Interviewer: The surface to be covered is a mostly helical face of the nucleoid-associated protein JO146_09160, and the binder is a nanobody.

The target sequence is MMNQAHLLAQFKKMQAEMQKAQEELANTVVSGTAAGGAVTVEVTCDQRVKRVHIGKDAVDPDDVETLEDLITVAVNDALGKANEASQKRMGSVTGGMKLPGLM

The starting nanobody is EVQLVESGGGLVQPGGSLRLSCAASGYTSSILNMGWYRQAPGKGREFVAAILRSGITLYADSVKGRFTISRDNSKNTVYLQMNSLRAEDTAVYYCAAVVKYPYIRLYWGQGTQVTVSS

Here is the predicted structure of the unmutated complex.
Amino acid sequence: MMNQAHLLAQFKKMQAEMQKAQEELANTVVSGTAAGGAVTVEVTCDQRVKRVHIGKDAVDPDDVETLEDLITVAVNDALGKANEASQKRMGSVTGGMKLPGLM
Amino acid sequence: EVQLVESGGGLVQPGGSLRLSCAASGYTSSILNMGWYRQAPGKGREFVAAILRSGITLYADSVKGRFTISRDNSKNTVYLQMNSLRAEDTAVYYCAAVVKYPYIRLYWGQGTQVTVSS
């Protein structure tokens, strides 16, 4: 039977490593693109949009709907990459440990 | 996503008692554990107590025998009963939850102030 001191130590280590990893992710930027980079969106891995860049060649005043679609694609691409990075980083905190007692 | 809201902080005399509450909302079915941390001015955040999904409770040595963590699953709420309070217990108390989906994450509440003073 694992004693409380050992379980407490595992719990505190896990929580500290999770907090550190989440702070790292909040400062990590990934980018998504549409149309070969005509629209580029930068997001942090905690899913805050940092910058949207629209190339002049992507802008047609008579076809705003296409630009809206390109922005949507780029945002979703950026958010997908951010989610993948977060899953990988947070998974590495727990991937070398069994956590049955912490669950 | 999960949001945590703490309540129950306040001013109390040494030897007194307070009961903190932390209500969780959102995707609470994936919560693996909940707990309490505290931060005194000029110091780092330190562990106080946690309750795991299994019902196992964990306490920092400094609070064992004085503090009790409990849970009401019907309200997705955890409580921290703090007895025999000392000046050294003065801190902002934060609720924390570890959540499994969509990936394992740690959430924090905004904190509630506990002040133990004559």

How do they meet?

Designer: The structures and binding effects that follow may be plausible, but all are computed and none is measured. Numbering runs sequentially along each chain, without an antibody scheme.

A helix near the target's start presents L7, L8, F11 and M18 among polar residues such as Q15, Q19 and Q22. The nanobody's N33, F47, A50, L52 and L58 surround the target's F11. Its CDR3 loop covers M18 and reaches the target's S86, Q87, M90 and T94, while CDR1 and CDR2 meet the target's tail. This design is our initial reference, and any variant that improves on the reference takes its place.

Interviewer: What happens with S54A in CDR2, plus Y103E and L106D in CDR3?

Designer: That variant is expected to be a much weaker binder, and it has no reliable pose. In the reference, S54 grazes the target's M103, Y103 lies against its S86, Q87 and M90, and L106 covers its M18 and Q19. Putting acids beside those methionines plausibly costs hydrophobic contact, though the replacements cannot be judged separately.

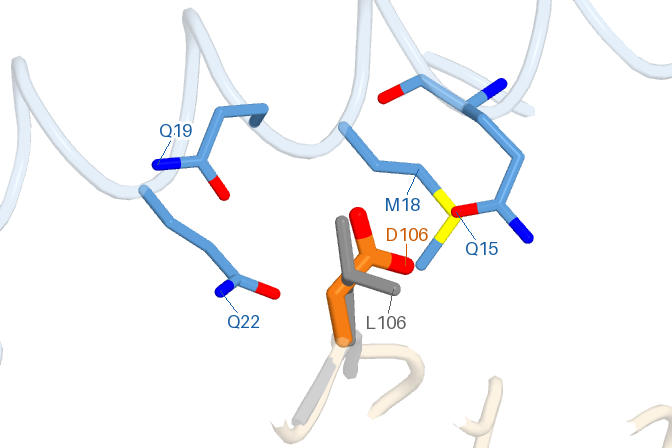
L106D is overlaid on the earlier pose near target Q15, M18, Q19 and Q22, with the old side chain gray, the new one orange and target residues blue. Only one of the repeated predictions is pictured each time, with dashes for its possible hydrogen bonds; the text follows the consensus of the predictions, so the two can differ.

Interviewer: And A50V, S54L and L58Q, all in CDR2?

Designer: They are predicted to be very harmful, again leaving no dependable pose. The binder's A50 sits against the target's F11, and its L58 against L7, L8 and F11. Valine may crowd the ring, while glutamine brings a polar group to an oily patch. The effect of leucine at the peripheral position 54 is unclear.

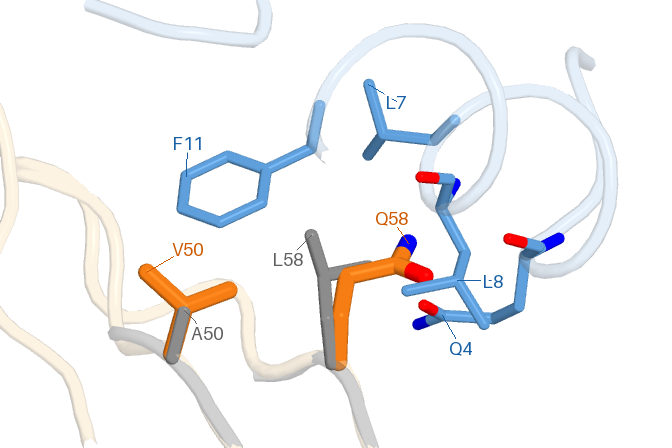
L58Q and A50V are overlaid on the earlier pose beside target Q4, L7, L8 and F11.

Interviewer: How about S54D, V98T and Y103F?

Designer: This is a better predicted binder and becomes the reference. In CDR3, threonine is about valine's size, so T98 keeps the contact with the target's M18, but it also hydrogen-bonds to Q15 and touches L102. F103 holds the same target residues as tyrosine did, and D54 brushes the target's P100 instead of M103. The binder's L32 gains the target's L102, while its Y37 loses Q15. The new hydrogen bond is a possible explanation, though it is not isolated.

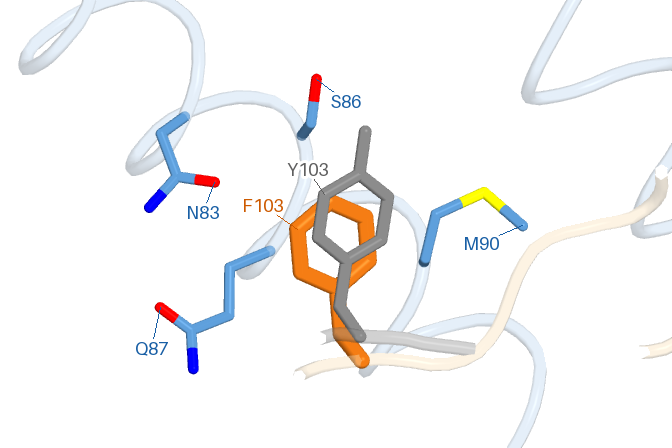
Y103F is shown with target N83, S86, Q87 and M90.

Interviewer: What does N33S do alone, in CDR1?

Designer: It is expected to help, and it is carried forward. Serine touches the target's F11 just as asparagine did, but its neighbors adjust. The binder's Y37 now hydrogen-bonds to the target's Q15, and L106 trades Q19 for Q15, while T98 lets go of the target's L102. I infer that the smaller side chain lets the helix settle more favorably.

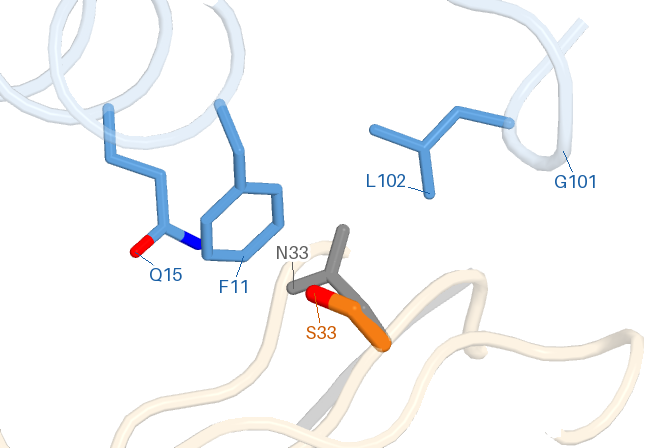
N33S is shown with target F11, Q15, G101 and L102.

Interviewer: Take K100Y, P102Q and I104M, all in CDR3.

Designer: The variant is expected to be a stronger binder, so all three stay. Binder position 100 has no lasting contact either way, and Q102 only skims the target's N83 and Q87. At 104, isoleucine lay against the target's M18, M90 and T94, whereas methionine reaches M14 and T94. The binder's L106 also regains Q19. A flexible methionine may fit well between the helices, but these contacts don't clearly explain the gain.

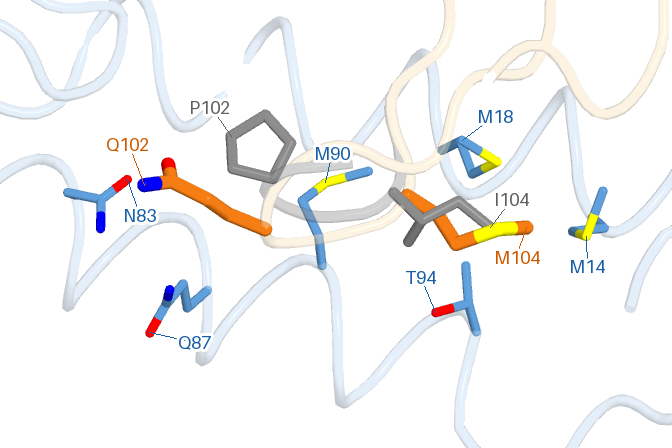
I104M and P102Q are shown with target M14, M18, N83, Q87, M90 and T94.

Interviewer: What about D54K, L58I and L106F?

Designer: Together they are expected to hurt badly, and no trustworthy pose emerges. In the reference, D54 hydrogen-bonds to the backbone of the target's G101, which lysine is unlikely to reproduce. Isoleucine branches earlier than leucine, changing the shape offered to the target's L7, L8 and F11, and phenylalanine adds bulk over its Q15, M18 and Q19. Any of these could be responsible.

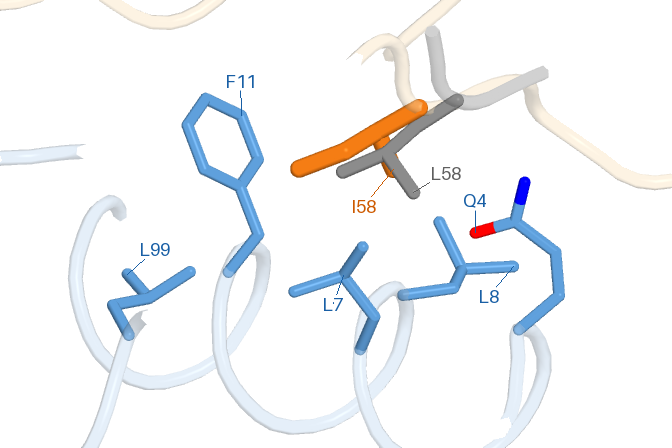
L58I is shown with target Q4, L7, L8, F11 and L99.

Interviewer: Suppose the replacements are L52F, M104L and L106I.

Designer: That gives a far poorer predicted binder. F52 keeps the target's F11 but moves from G101 to P100. L104 adds the target's M18 and L102, and I106 keeps leucine's partners. Meanwhile the binder's S33 loses F11, and the hydrogen bonds from Y37 to Q15 and from D54 to G101 disappear. Even swaps among hydrophobic residues can apparently disturb the surrounding fit.

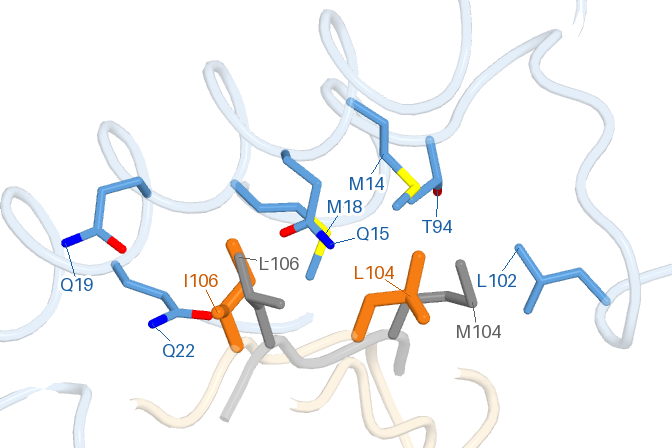
M104L and L106I are shown with target M14, Q15, M18, Q19, Q22, T94 and L102.

Interviewer: And L32R by itself, in CDR1?

Designer: It is predicted to be harmless but no real help, so the reference stands. Arginine's long stem rests on the target's L102, as leucine did, and it adds a hydrogen bond to that residue's backbone. The binder's M104 loses the target's M14. An extra hydrogen bond need not bring a net gain.

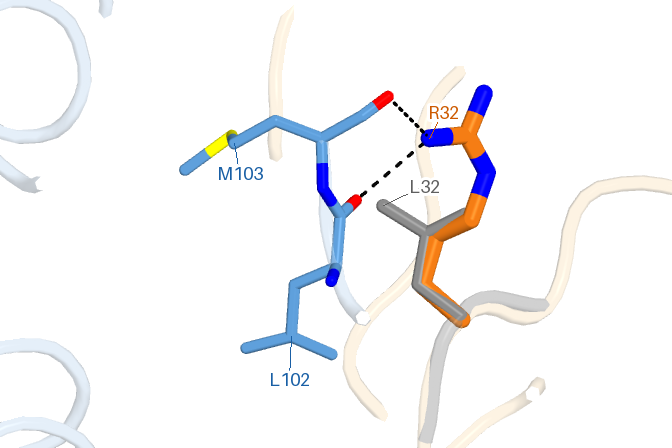
L32R is shown with target L102 and M103.

Interviewer: What if L32R comes with S30N and I56T?

Designer: That combination is predicted to be helpful and becomes the reference. N30, like serine, makes no steady contact, and R32 still leans on the target's L102. Where I56 pressed on the target's L7, threonine only grazes Q4 and L7. The binder's D54 now bonds to the target's G101 backbone to backbone, in place of its earlier hydrogen bond, and M104 loses M14. Since L32R alone changes little, the other replacements or their combination probably matter, but the contacts don't settle how.

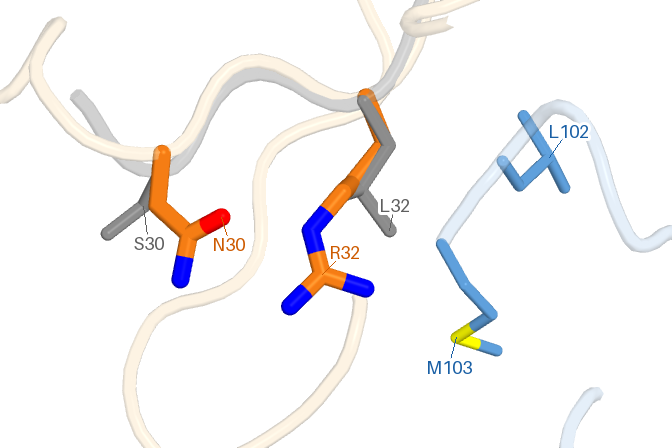
L32R and S30N are shown with target L102 and M103.

Interviewer: How do R32K, T98F and F103I fare?

Designer: A much weaker binder is expected. K32 keeps the target's L102. F98 spreads over the target's F11, M14, Q15 and M18, but both T98's and Y37's hydrogen bonds to Q15 are gone. I103 loses the target's S86, and the binder's L106 and W108 lose packing on Q15 and Q19, respectively. Although M104 gains M14 and M18, the added hydrophobic contact seems a poor trade for the arrangement around Q15.

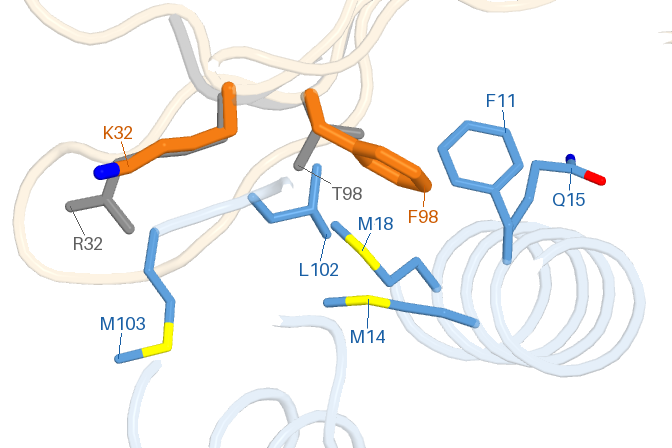
T98F and R32K are shown with target F11, M14, Q15, M18, L102 and M103.

Interviewer: What comes of M34T, Q102P and F103Y?

Designer: They are expected to hurt. Binder position 34 has no stable target contact before or after, P102 skims only Q87 where glutamine also reached N83, and Y103 keeps phenylalanine's partners. The contacts leave the loss unexplained. Position 34 usually points into a nanobody's core, so threonine might weaken the support for CDR1.

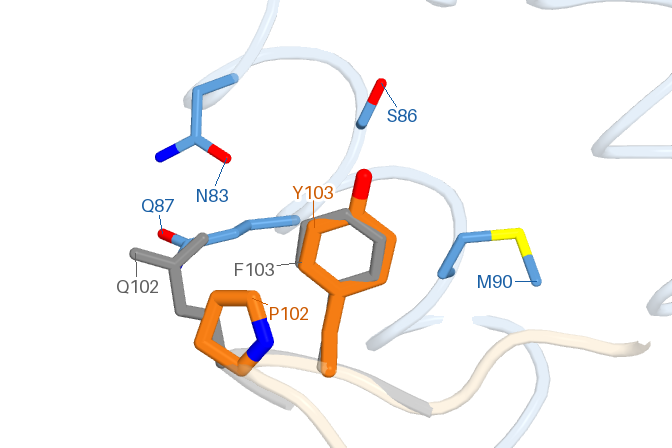
F103Y and Q102P are shown with target N83, S86, Q87 and M90.

Interviewer: Consider Y59K, T98I and L106Y.

Designer: This variant is a poorer predicted binder. K59 in CDR2 barely reaches the target's L8, much like tyrosine. I98 keeps the target's M18 and adds F11, but cannot hydrogen-bond to Q15. Y106 retains the backbone bond to the target's Q22, yet both it and the framework's W108 lose packing on Q19. The loss may come from a poorer fit to those glutamines.

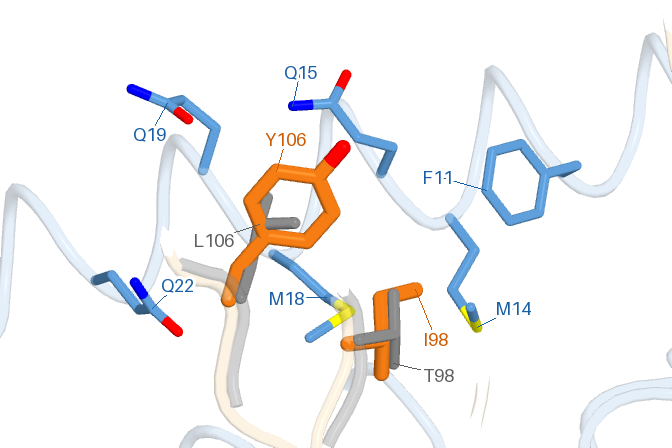
L106Y and T98I are shown with target F11, M14, Q15, M18, Q19 and Q22.

Interviewer: Does T57G in CDR2 change anything?

Designer: It is predicted to be harmless, without enough benefit to be kept. Threonine and glycine both just brush the target's Q4, and the binder's M104 picks up the target's L102. The side chain at 57 appears to contribute little.

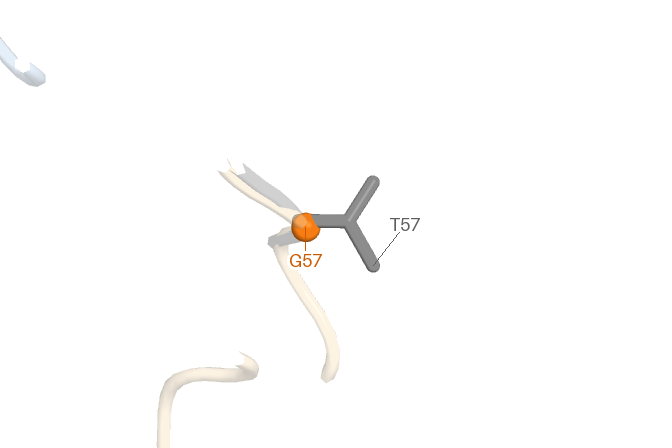
T57G is shown with no target residue close enough to be drawn.

Interviewer: And S33Y, T56S and T98Q?

Designer: These are predicted to be strongly harmful. Y33 touches the target's F11, Q15 and L102 and hydrogen-bonds to Q15, while Q98 and Y37 make no such bond. S56 loses its faint contacts. In CDR3, Q102 gains a backbone hydrogen bond to the target's Q87 and M104 gains M18, but F103 slips off Q87 and M90. Larger side chains at 33 and 98 may push the loop out of place.

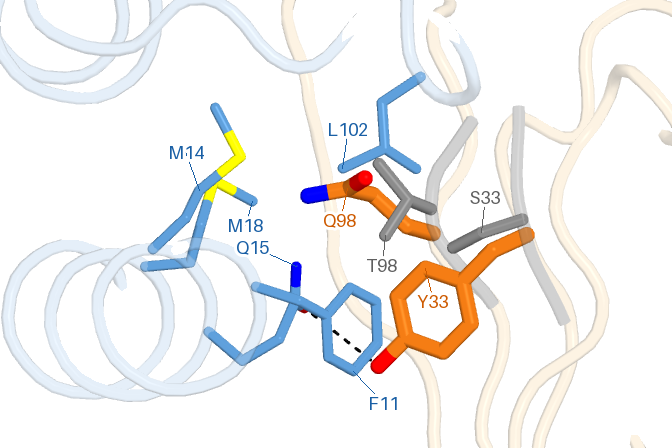
S33Y and T98Q are shown with target F11, M14, Q15, M18 and L102.

Interviewer: What about L52S, L58A and F103W?

Designer: The result is a far poorer predicted binder, with a different pose. S52 meets the target's M2 and L7 instead of F11 and G101, A58 keeps L7 and L8 but loses F11, and W103 has no consistent contact. Shrinking both leucines plausibly dismantles the cradle around F11, though tryptophan may contribute too.

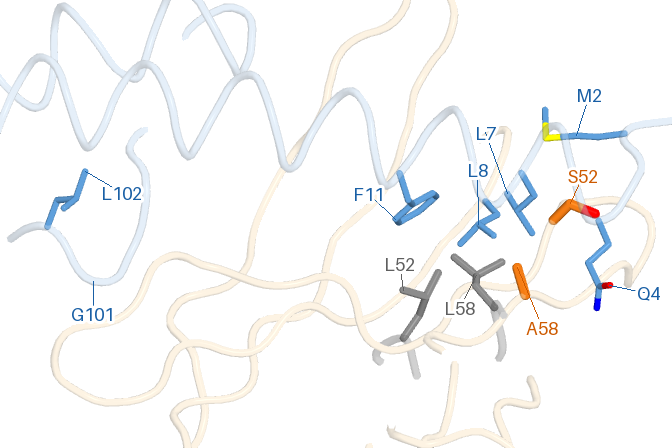
L58A and L52S are shown with target M2, Q4, L7, L8, F11, G101 and L102.

Interviewer: How do S33D, A50L and L106G turn out?

Designer: They are expected to hurt severely, and the variant finds no convincing pose. The binder's S33 and A50 both sit against the target's F11, where a charge or extra bulk is probably hard to accommodate. Glycine at 106 also removes the side chain covering the target's Q15, M18 and Q19.

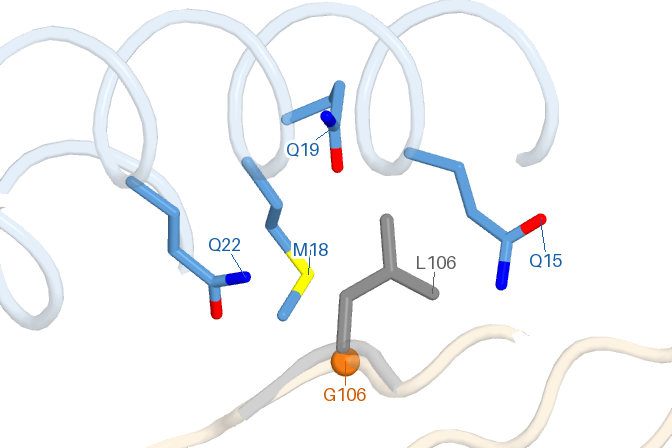
L106G is overlaid on the earlier pose beside target Q15, M18, Q19 and Q22.

Interviewer: And R32L, Q102G and M104L?

Designer: The variant is expected to be a weaker binder. L32 still touches the target's L102, and L104 its T94. G102 gives up light contact with the target's N83 and Q87, and the binder's T98 loses M18. Glycine might loosen CDR3, but such small contact changes offer no firm explanation.

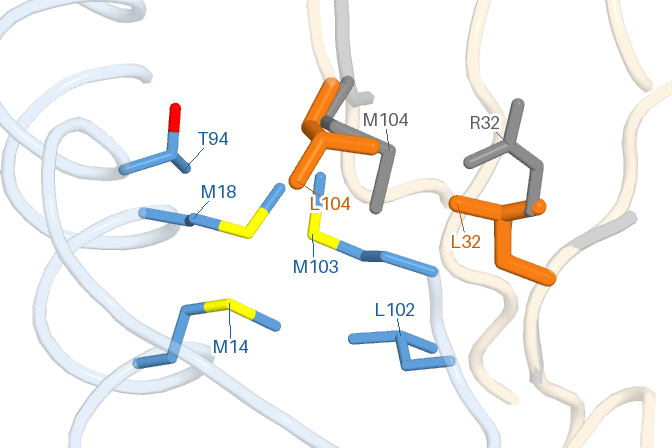
M104L and R32L are shown with target M14, M18, T94, L102 and M103.

Interviewer: What do L52A, T98L and M104H do?

Designer: They are predicted to be very harmful, with no credible pose. Alanine shortens the side chain lying on the target's F11 and G101, leucine removes the hydroxyl that bonds to its Q15, and histidine puts a polar ring where methionine met its T94. With separate parts of the interface altered together, the blame cannot be assigned.

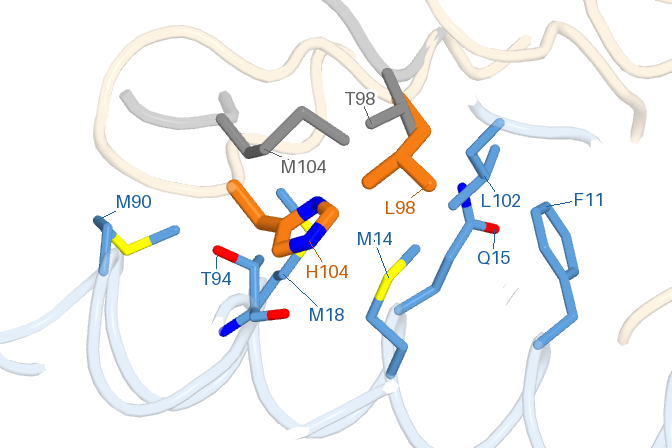
T98L and M104H are overlaid on the earlier pose beside target F11, M14, Q15, M18, M90, T94 and L102.

Interviewer: How about R32Y, T56S and L58P?

Designer: This set is predicted to be harmless overall, and the reference stays. Y32 extends beyond the target's L102 to M14, P100 and G101, and hydrogen-bonds to the backbone of P100. S56 grazes the target's L7 and P100, while P58 keeps L7 and L8 but loses F11. The binder's L52 and D54 gain the target's P100, but L52's contact with G101 and the backbone bonds from R53 and D54 to G101 are lost. The tail seems to accept another arrangement, with gains perhaps offsetting losses.

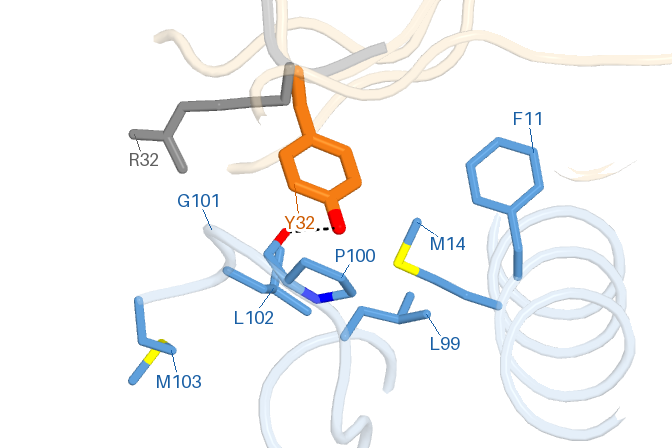
R32Y is shown with target F11, M14, L99, P100, G101, L102 and M103.

Interviewer: Which design is best overall?

Designer: The one carrying S30N, L32R, N33S, S54D, I56T, V98T, K100Y, P102Q, Y103F and I104M. It is expected to be a much stronger binder than the start, and its modelled interface is confident.

Its sequence is EVQLVESGGGLVQPGGSLRLSCAASGYTSNIRSMGWYRQAPGKGREFVAAILRDGTTLYADSVKGRFTISRDNSKNTVYLQMNSLRAEDTAVYYCAATVYYQFMRLYWGQGTQVTVSS

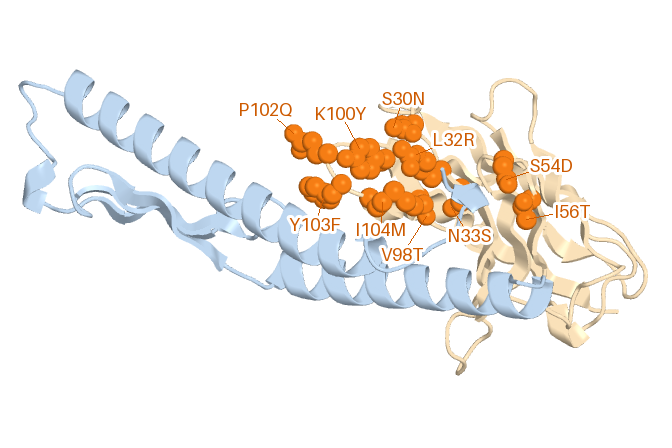
The whole final complex is shown with the target pale blue, the binder pale orange and the side chains that differ from the start as orange spheres.

Interviewer: So what does this target want from a binder?

Designer: The predictions favor a close cradle for the target's F11, with small S33 and A50 beside hydrophobic F47, L52 and L58. Of these, 58 shows some latitude, since proline is tolerated in one combination. Serine at 33 is the only improvement demonstrated alone.

Further along the helix, they favor hydrogen bonds to the target's Q15 from Y37 and a compact T98. They also favor L106 over the target's M18, with its backbone bonded to Q22, and W108 against Q19. The binder's F103 covers the target's S86, Q87 and M90, and M104 meets T94. At the target's tail, R53 and D54 pair with the backbone of G101, while binder position 32 accepts varied side chains that can rest on the target's L102.

The predictions lean against bulk or charge at binder positions 33 and 50, larger residues at 98, and giving up leucine at 52 or 106. Those warnings come from combined replacements, so they apply less surely to each position alone.